Side-chain and backbone recognition of an acyl-CoA thioesterase

An exposed β-strand poses a double chemical problem: a partner must satisfy its backbone hydrogen bonds while accommodating the charged and apolar side chains around it. The site on this acyl-CoA thioesterase from Salinigranum rubrum combines such a strand with a neighbouring helix, and the partner is an 84-residue minibinder. All structures here are computed, and every gain, loss or preservation of binding is a prediction rather than a measurement.

Target sequence: MDQPDLHYESAVEIRYSDLDTFGHVNNAVYATLCEEARVDYFRDLFDLGVHDISFVVARAELDYRNAIPDVGDVTIAVGITGFGRTSFTMGYELRYADEVVATAETVQVAVDEAGEPIEVPDEWREVVAAARDRSDGV

Starting binder: LLTFVLEKDGNPTPLTAEDEERDPNGDTSYRFRISEHKTLTVRVRPDGSLKSTRQYPEGPYGPAELRLVIAYLEDGQLRLRVRQ

This is the structural model for those sequences.
């Protein structure tokens, strides 16, 4: 185990339509899986009322480690790994058949409806801390 | 020979890398100008597979409507798709 604790996990089924003509998952799917995992993360950990804040992806890094050679389940471990004043960093680890197939990191900036940066609410830090405590338990 | 396409709103157009560099380990890095404020760096392994992408804005807090640019290989092309 060589990554920070990514305290939330989701699973997505790879379907035949996700495979390219060579029988491997298209690289575009990996990015989509990260985005969907982020959506699930916020939906599961945050109330709708708390989740009134919009954000934009200011930076993104994706590393493609191994091809996914067939249909089946991909697990995505994801979590907020750090906070700035108006930003937060998320890490992602994608596994197929117990093997890391990709890793990613994104930085999101919280914005108002005019697209101007705003502070990340302090309560988000507490939500993340509580989620990390629950992931250590059963 | 790898060619490049930018897909925006379903409209593919040819794209030229601003920079192309062979690393000592054999990877090739391509840098693309996606918009006035955004570049994308794509690394491709010697076997032609996609190794990594890096997207960094160039300027504080320009219009924040740009989303993740998706890079993938298809039909001998590196395709860069801007999501809605």

Initially, the binder's strand around residues 51–55 pairs with target Ala60, Leu62 and Tyr64, while its next strand lies against target Asn26, Asn27 and Ala28. Each variant is compared with the template, the best design so far.

For K51Y+R54H+Q55E, the binding outlook is strongly negative. No reliable complex emerges. Histidine probably cannot reproduce the salt bridges from binder Arg54 to target Glu61 and Asp63, and Glu55 adds negative charge nearby, although the effects cannot be separated.

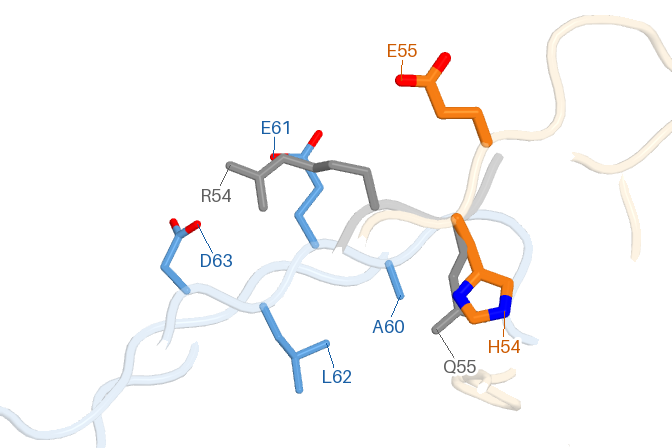
R54H and Q55E on the template's pose near target Ala60, Glu61, Leu62 and Asp63, with old side chains gray, new ones orange and target residues blue. Throughout, dashed lines are the polar contacts of just the one model drawn; the text follows the consensus of the predictions, so the two can differ.

With K51S+A64R+R83K, predicted affinity stays about where it was. Binder Ser51 keeps the backbone hydrogen bond to target Tyr64, Lys83 keeps the salt bridge to target Glu35, and Arg64 reaches target Gly115. The existing interactions seem to survive because they need only a backbone and a positive charge. The template is unchanged.

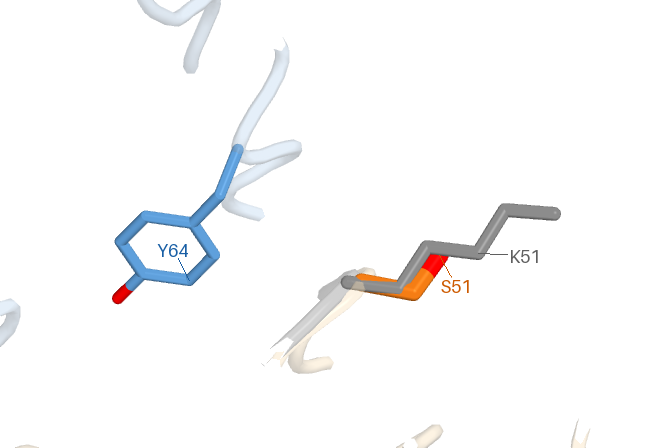
K51S beside target Tyr64.

The T53L+Y72W variant shows much poorer predicted binding. Binder Thr53 had paired with target Leu62, and Tyr72 had covered target Asn26 to Ala28. Both replacements are bulkier, but without a dependable model neither can be singled out.

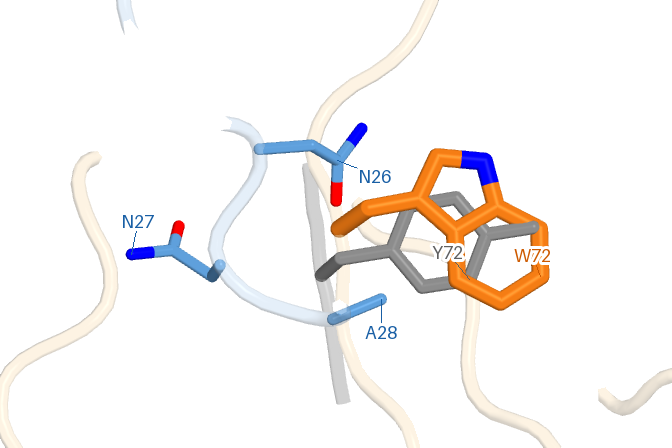
Y72W on the template's pose, with target Asn26, Asn27 and Ala28.

The outlook for L50F+K51L is markedly unfavourable. Binder Leu50 had rested against target Asn27 and Tyr64, beside the backbone bond from Lys51. A rigid ring may fit that spot badly, though the variant's placement is too uncertain to tell.

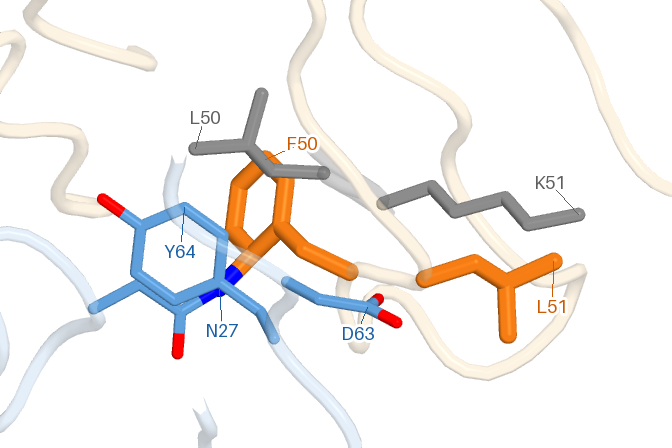
L50F and K51L near target Asn27, Asp63 and Tyr64.

With L50V+R81H+R83S, expected affinity falls steeply, and no credible pose remains. Valine shortens the binder's reach toward target Tyr64, serine cannot replace the salt bridge from Arg83 to target Glu35, and Arg81 had only grazed target Ala28. The first two changes are plausible causes.

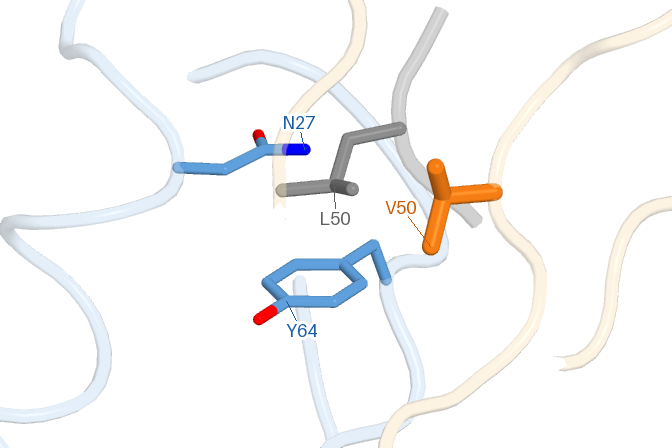
L50V beside target Asn27 and Tyr64.

The Q55S+L68I variant shows poorer modelled binding, again without a trustworthy pose. Binder Gln55 had bonded to target Ala60 through its backbone, and Leu68 had lightly brushed target Ala31, Ala60 and Leu62. These contacts do not readily explain the loss.

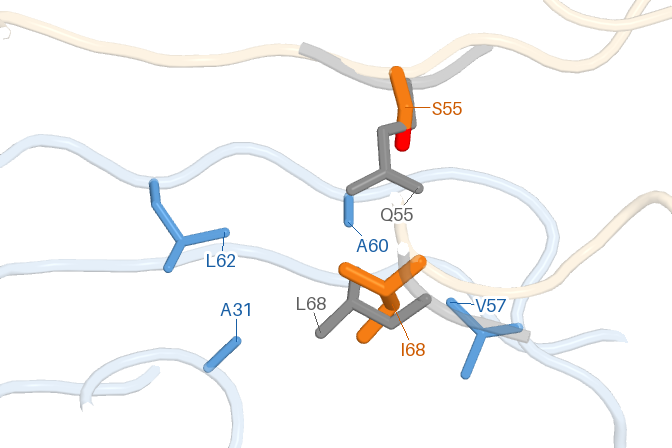
Q55S and L68I among target Ala31, Val57, Ala60 and Leu62.

For T53P+Y72W, the computed outlook is very poor. The complex is unresolved, but proline lacks the amide hydrogen used in strand pairing, so it could well disrupt the bond between binder residue 53 and target Leu62. The tryptophan's contribution remains unknown.

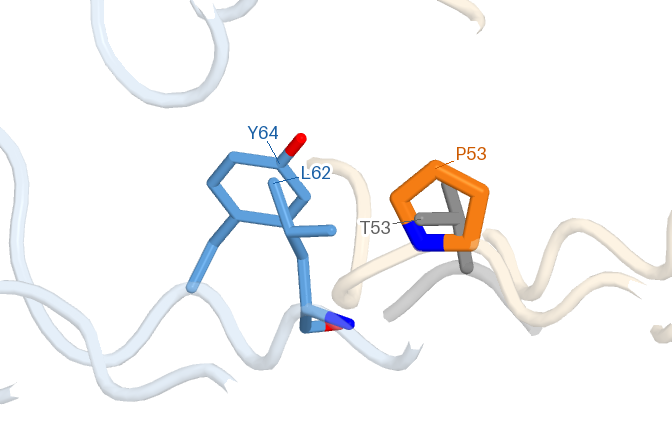
T53P on the template's pose, near target Leu62 and Tyr64.

With Y61F+E65D, predicted affinity rises. Binder Tyr61 had only skimmed target Val109, and neither new loop residue holds a persistent contact, so the contacts leave the gain unexplained. Both changes enter the template.

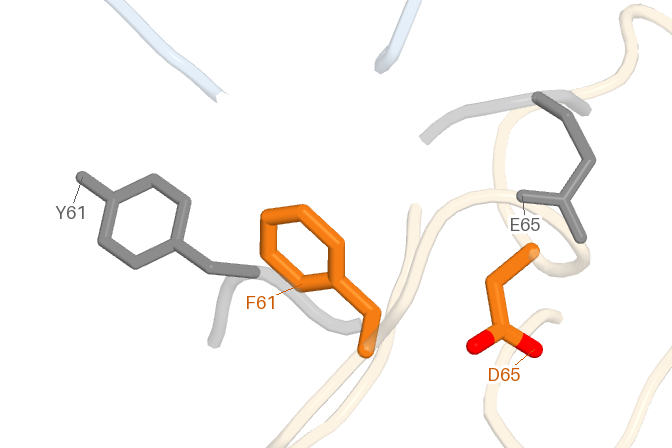
Y61F and E65D with the old binder laid onto the new pose, and no target residue close enough to draw.

The T53M+L66R variant shows far weaker predicted binding. Binder Met53 retains the backbone bond to target Leu62. Arg66 still touches target Val56 and bonds to the backbone of target Gly115, but gives up leucine's contact with target Ala58. Elsewhere, binder Gln55 loses its packing against target Ala60, perhaps reflecting a disturbed strand, and new contacts from binder Phe61 and Leu73 evidently do not compensate.

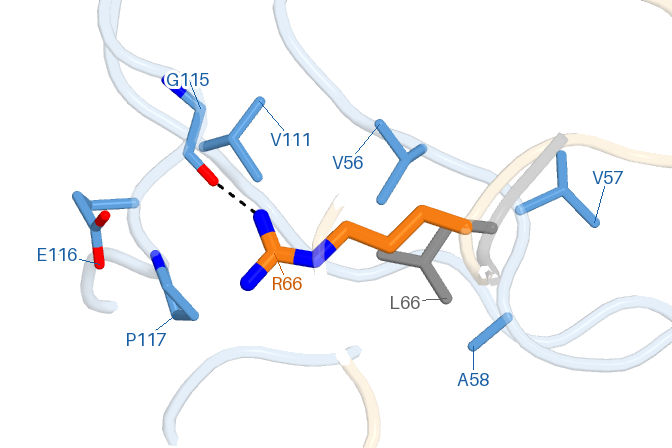
L66R near target Val56, Ala58 and Gly115.

The binding outlook for P57L+I70V+Y72W is positive. Binder Pro57 had scarcely met target Ala58, whereas Leu57 lies against target Val56 and Ala58 and forms a backbone hydrogen bond with the latter. Restoring an amide hydrogen probably extends the strand pairing. Binder Asp65 now pairs with target Val57, and both it and Phe61 replace Leu66 against target Val56.

Binder Val70 keeps target Ala28 but loses Ala31, while Trp72 covers the same residues as tyrosine did. All three changes are carried forward. Tryptophan is thus acceptable here, which casts suspicion on position 53 in the earlier Y72W variants.

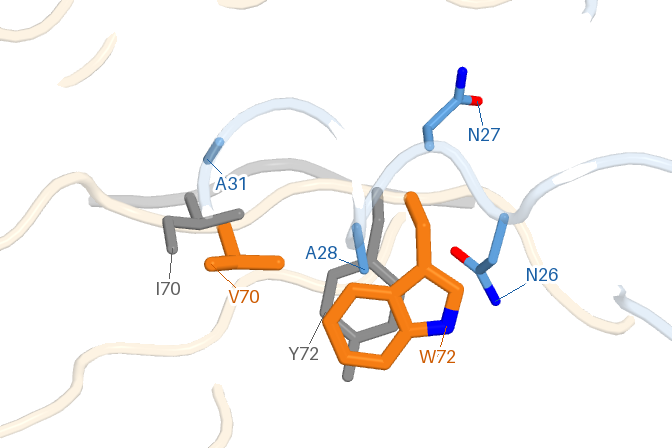
I70V and Y72W against target Asn26, Asn27, Ala28 and Ala31.

With L66N+L68V+W72F, modelled affinity falls. Binder Leu68 had touched target Ala31 and Glu35, bonding to Glu35 through its backbone, but Val68 meets target Val57 instead. Asn66 trades a backbone bond with target Arg38 for contact with Val56, and Phe72 loses target Asn27. Binder Leu57 and Asp65 also leave target Val56. Reduced coverage of the helix is a reasonable explanation.

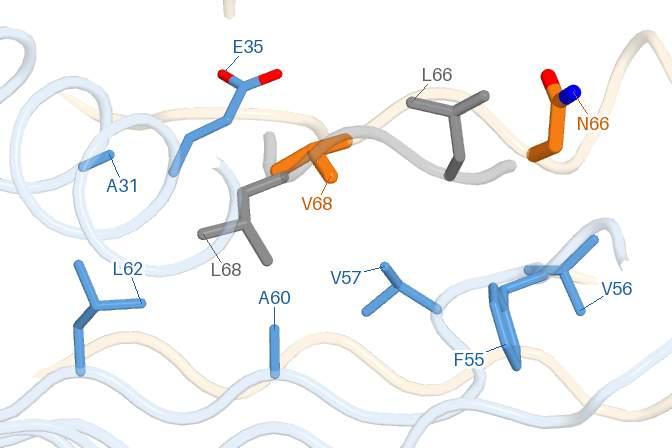
L66N and L68V near target Ala31, Glu35, Val56 and Val57.

The T53Y+R54K variant shows much poorer expected binding and cannot be placed reliably. In this template, binder Thr53 also touches and hydrogen-bonds to target Tyr64, an arrangement a large ring is unlikely to preserve. Lysine retains the charge with which Arg54 engages target Glu61, making the tyrosine the likelier cause.

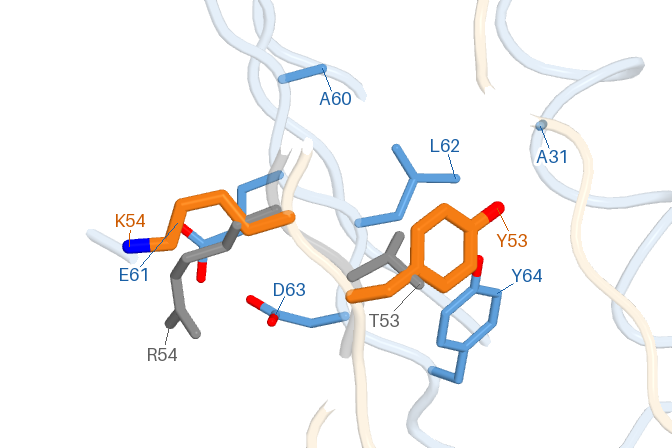
T53Y and R54K on the template's pose, along target Ala60 to Tyr64.

For D9N+L66R, the predicted outlook is favourable. Binder residue 9 makes no lasting contact in either form. Arg66 keeps the backbone bond to target Arg38, adds hydrogen bonds to the backbones of target Val50 and Ile53, and leans on target Phe55. A long hydrogen-bond donor appears to suit these backbone carbonyls. The earlier L66R variant included T53M, lacked Leu57 and directed arginine toward target Gly115, so context seems to matter. Both changes join the template.

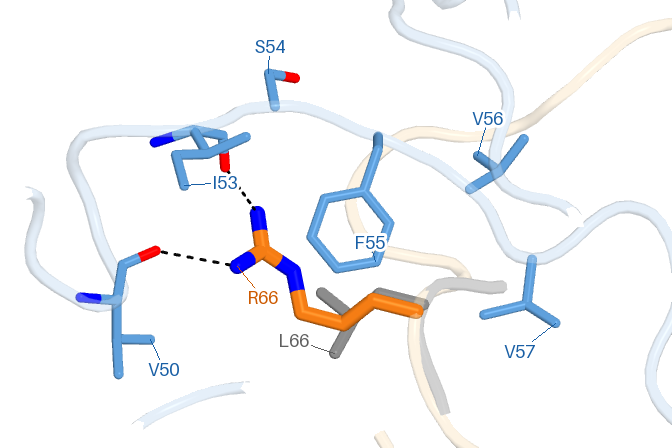
L66R beside target Val50, Ile53 and Phe55.

With R45H+L57A, computed affinity drops sharply. Binder His45 loses arginine's hydrogen bond to the backbone of target Tyr64. Ala57 preserves the pairing with target Ala58 but sheds leucine's packing against target Val56 to Ala58, and binder Arg66 loses its contacts with target Val50, Ile53 and Phe55. Leu57 may therefore help position the following loop.

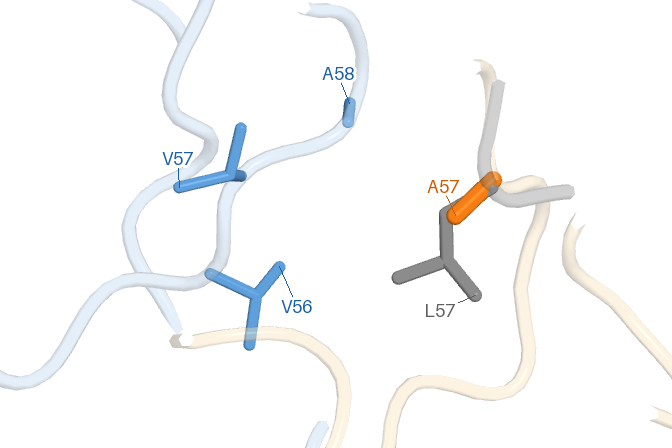
L57A facing target Val56, Val57 and Ala58.

The L57W+D65E variant shows far poorer predicted binding. Binder Trp57 keeps the bond to target Ala58 but no longer touches target Val57. Glu65 loses contact with target Val56 while adding a backbone bond to target Phe55. The larger side chains may fit less closely, but these modest shifts hardly explain so large a decline.

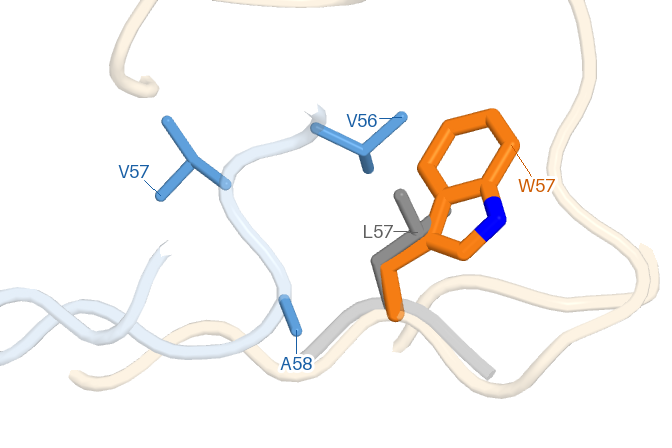
L57W facing target Val56, Val57 and Ala58.

The modelled outlook for D65V+R66L is strongly negative. Binder Val65 and Leu66 make only glancing contact with target Val56 and Val57, respectively. The backbone pairing of Asp65 and the hydrogen bonds of Arg66 disappear, as does the salt bridge from binder Arg67 to target Glu35. The loop apparently needs polar anchoring that these hydrophobic residues do not supply.

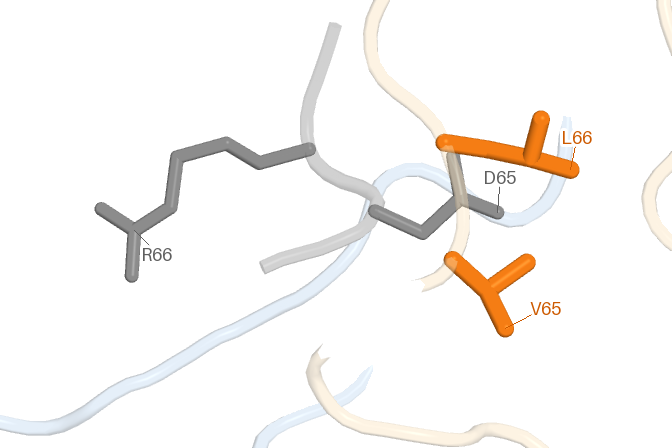
D65V and R66L with the old binder laid onto the new pose, and no target residue near enough to draw.

With R67K+L68E+L73Y, predicted affinity falls greatly, leaving no convincing complex. Lys67 conserves the binder's charge opposite target Glu35, and Leu73 had only brushed target Asn27. The likeliest problem is Glu68, which puts a carboxylate where leucine had lain against target Ala31 and the acidic Glu35.

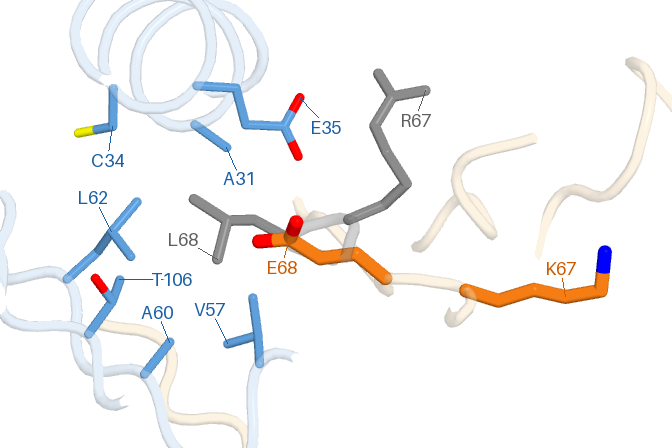
R67K and L68E on the template's pose, near target Ala31, Glu35 and Val57.

The S52D+T53S variant shows much weaker expected binding, with no dependable pose. Binder Ser52 had lightly touched target Leu62 to Tyr64, so aspartate may be repelled by target Asp63. Ser53 keeps a hydroxyl but lacks threonine's methyl group, which may support both the strand and its contact with target Tyr64.

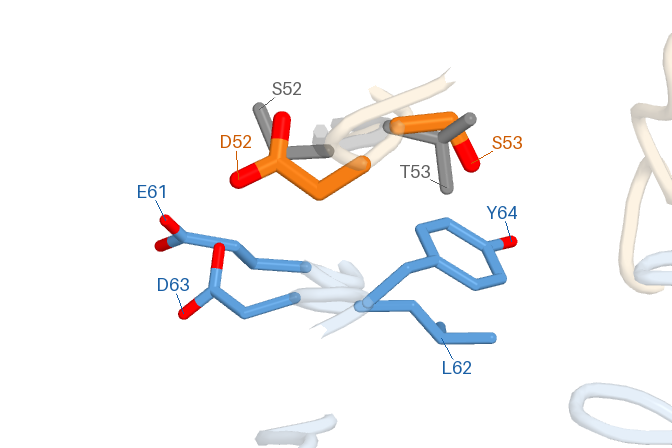
S52D and T53S on the template's pose, along target Glu61 to Tyr64.

The best design carries D9N+P57L+Y61F+E65D+L66R+I70V+Y72W. It is predicted to bind far better than the starting binder, and its interface is modelled with confidence.

Final binder: LLTFVLEKNGNPTPLTAEDEERDPNGDTSYRFRISEHKTLTVRVRPDGSLKSTRQYLEGPFGPADRRLVVAWLEDGQLRLRVRQ

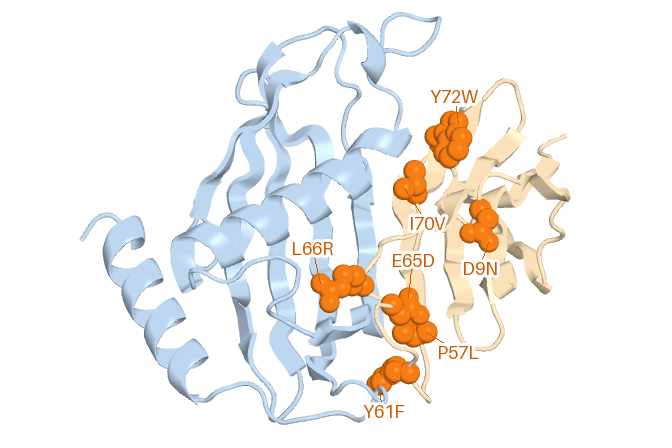
The final complex, with the target pale blue, the binder pale orange and side chains that differ from the start as orange spheres.

The predictions favour a binder that pairs with the target's strand from Val57 to Tyr64, through binder positions 51, 53, 55, 57 and 65. They favour threonine at 53, leucine at 50 and 57, and arginine at 45 and 54, the last facing target Glu61. In the following loop, Phe61 covers target Val56, Val109 and Pro117, aspartate is preferred at 65, and Arg66 reaches the backbones of target Val50 and Ile53. The target's helix is best met by binder Leu68, a small apolar residue at 70, a large aromatic at 72, and positive charges at 67 and 83 opposite target Glu35.

The same predictions disfavour proline within the paired strand, replacement of binder Thr53, much smaller or larger residues at 57, a hydrophobic pair at 65 and 66, and new acids beside the target's carboxylates. Because every variant combines changes, these preferences for individual positions remain inferences.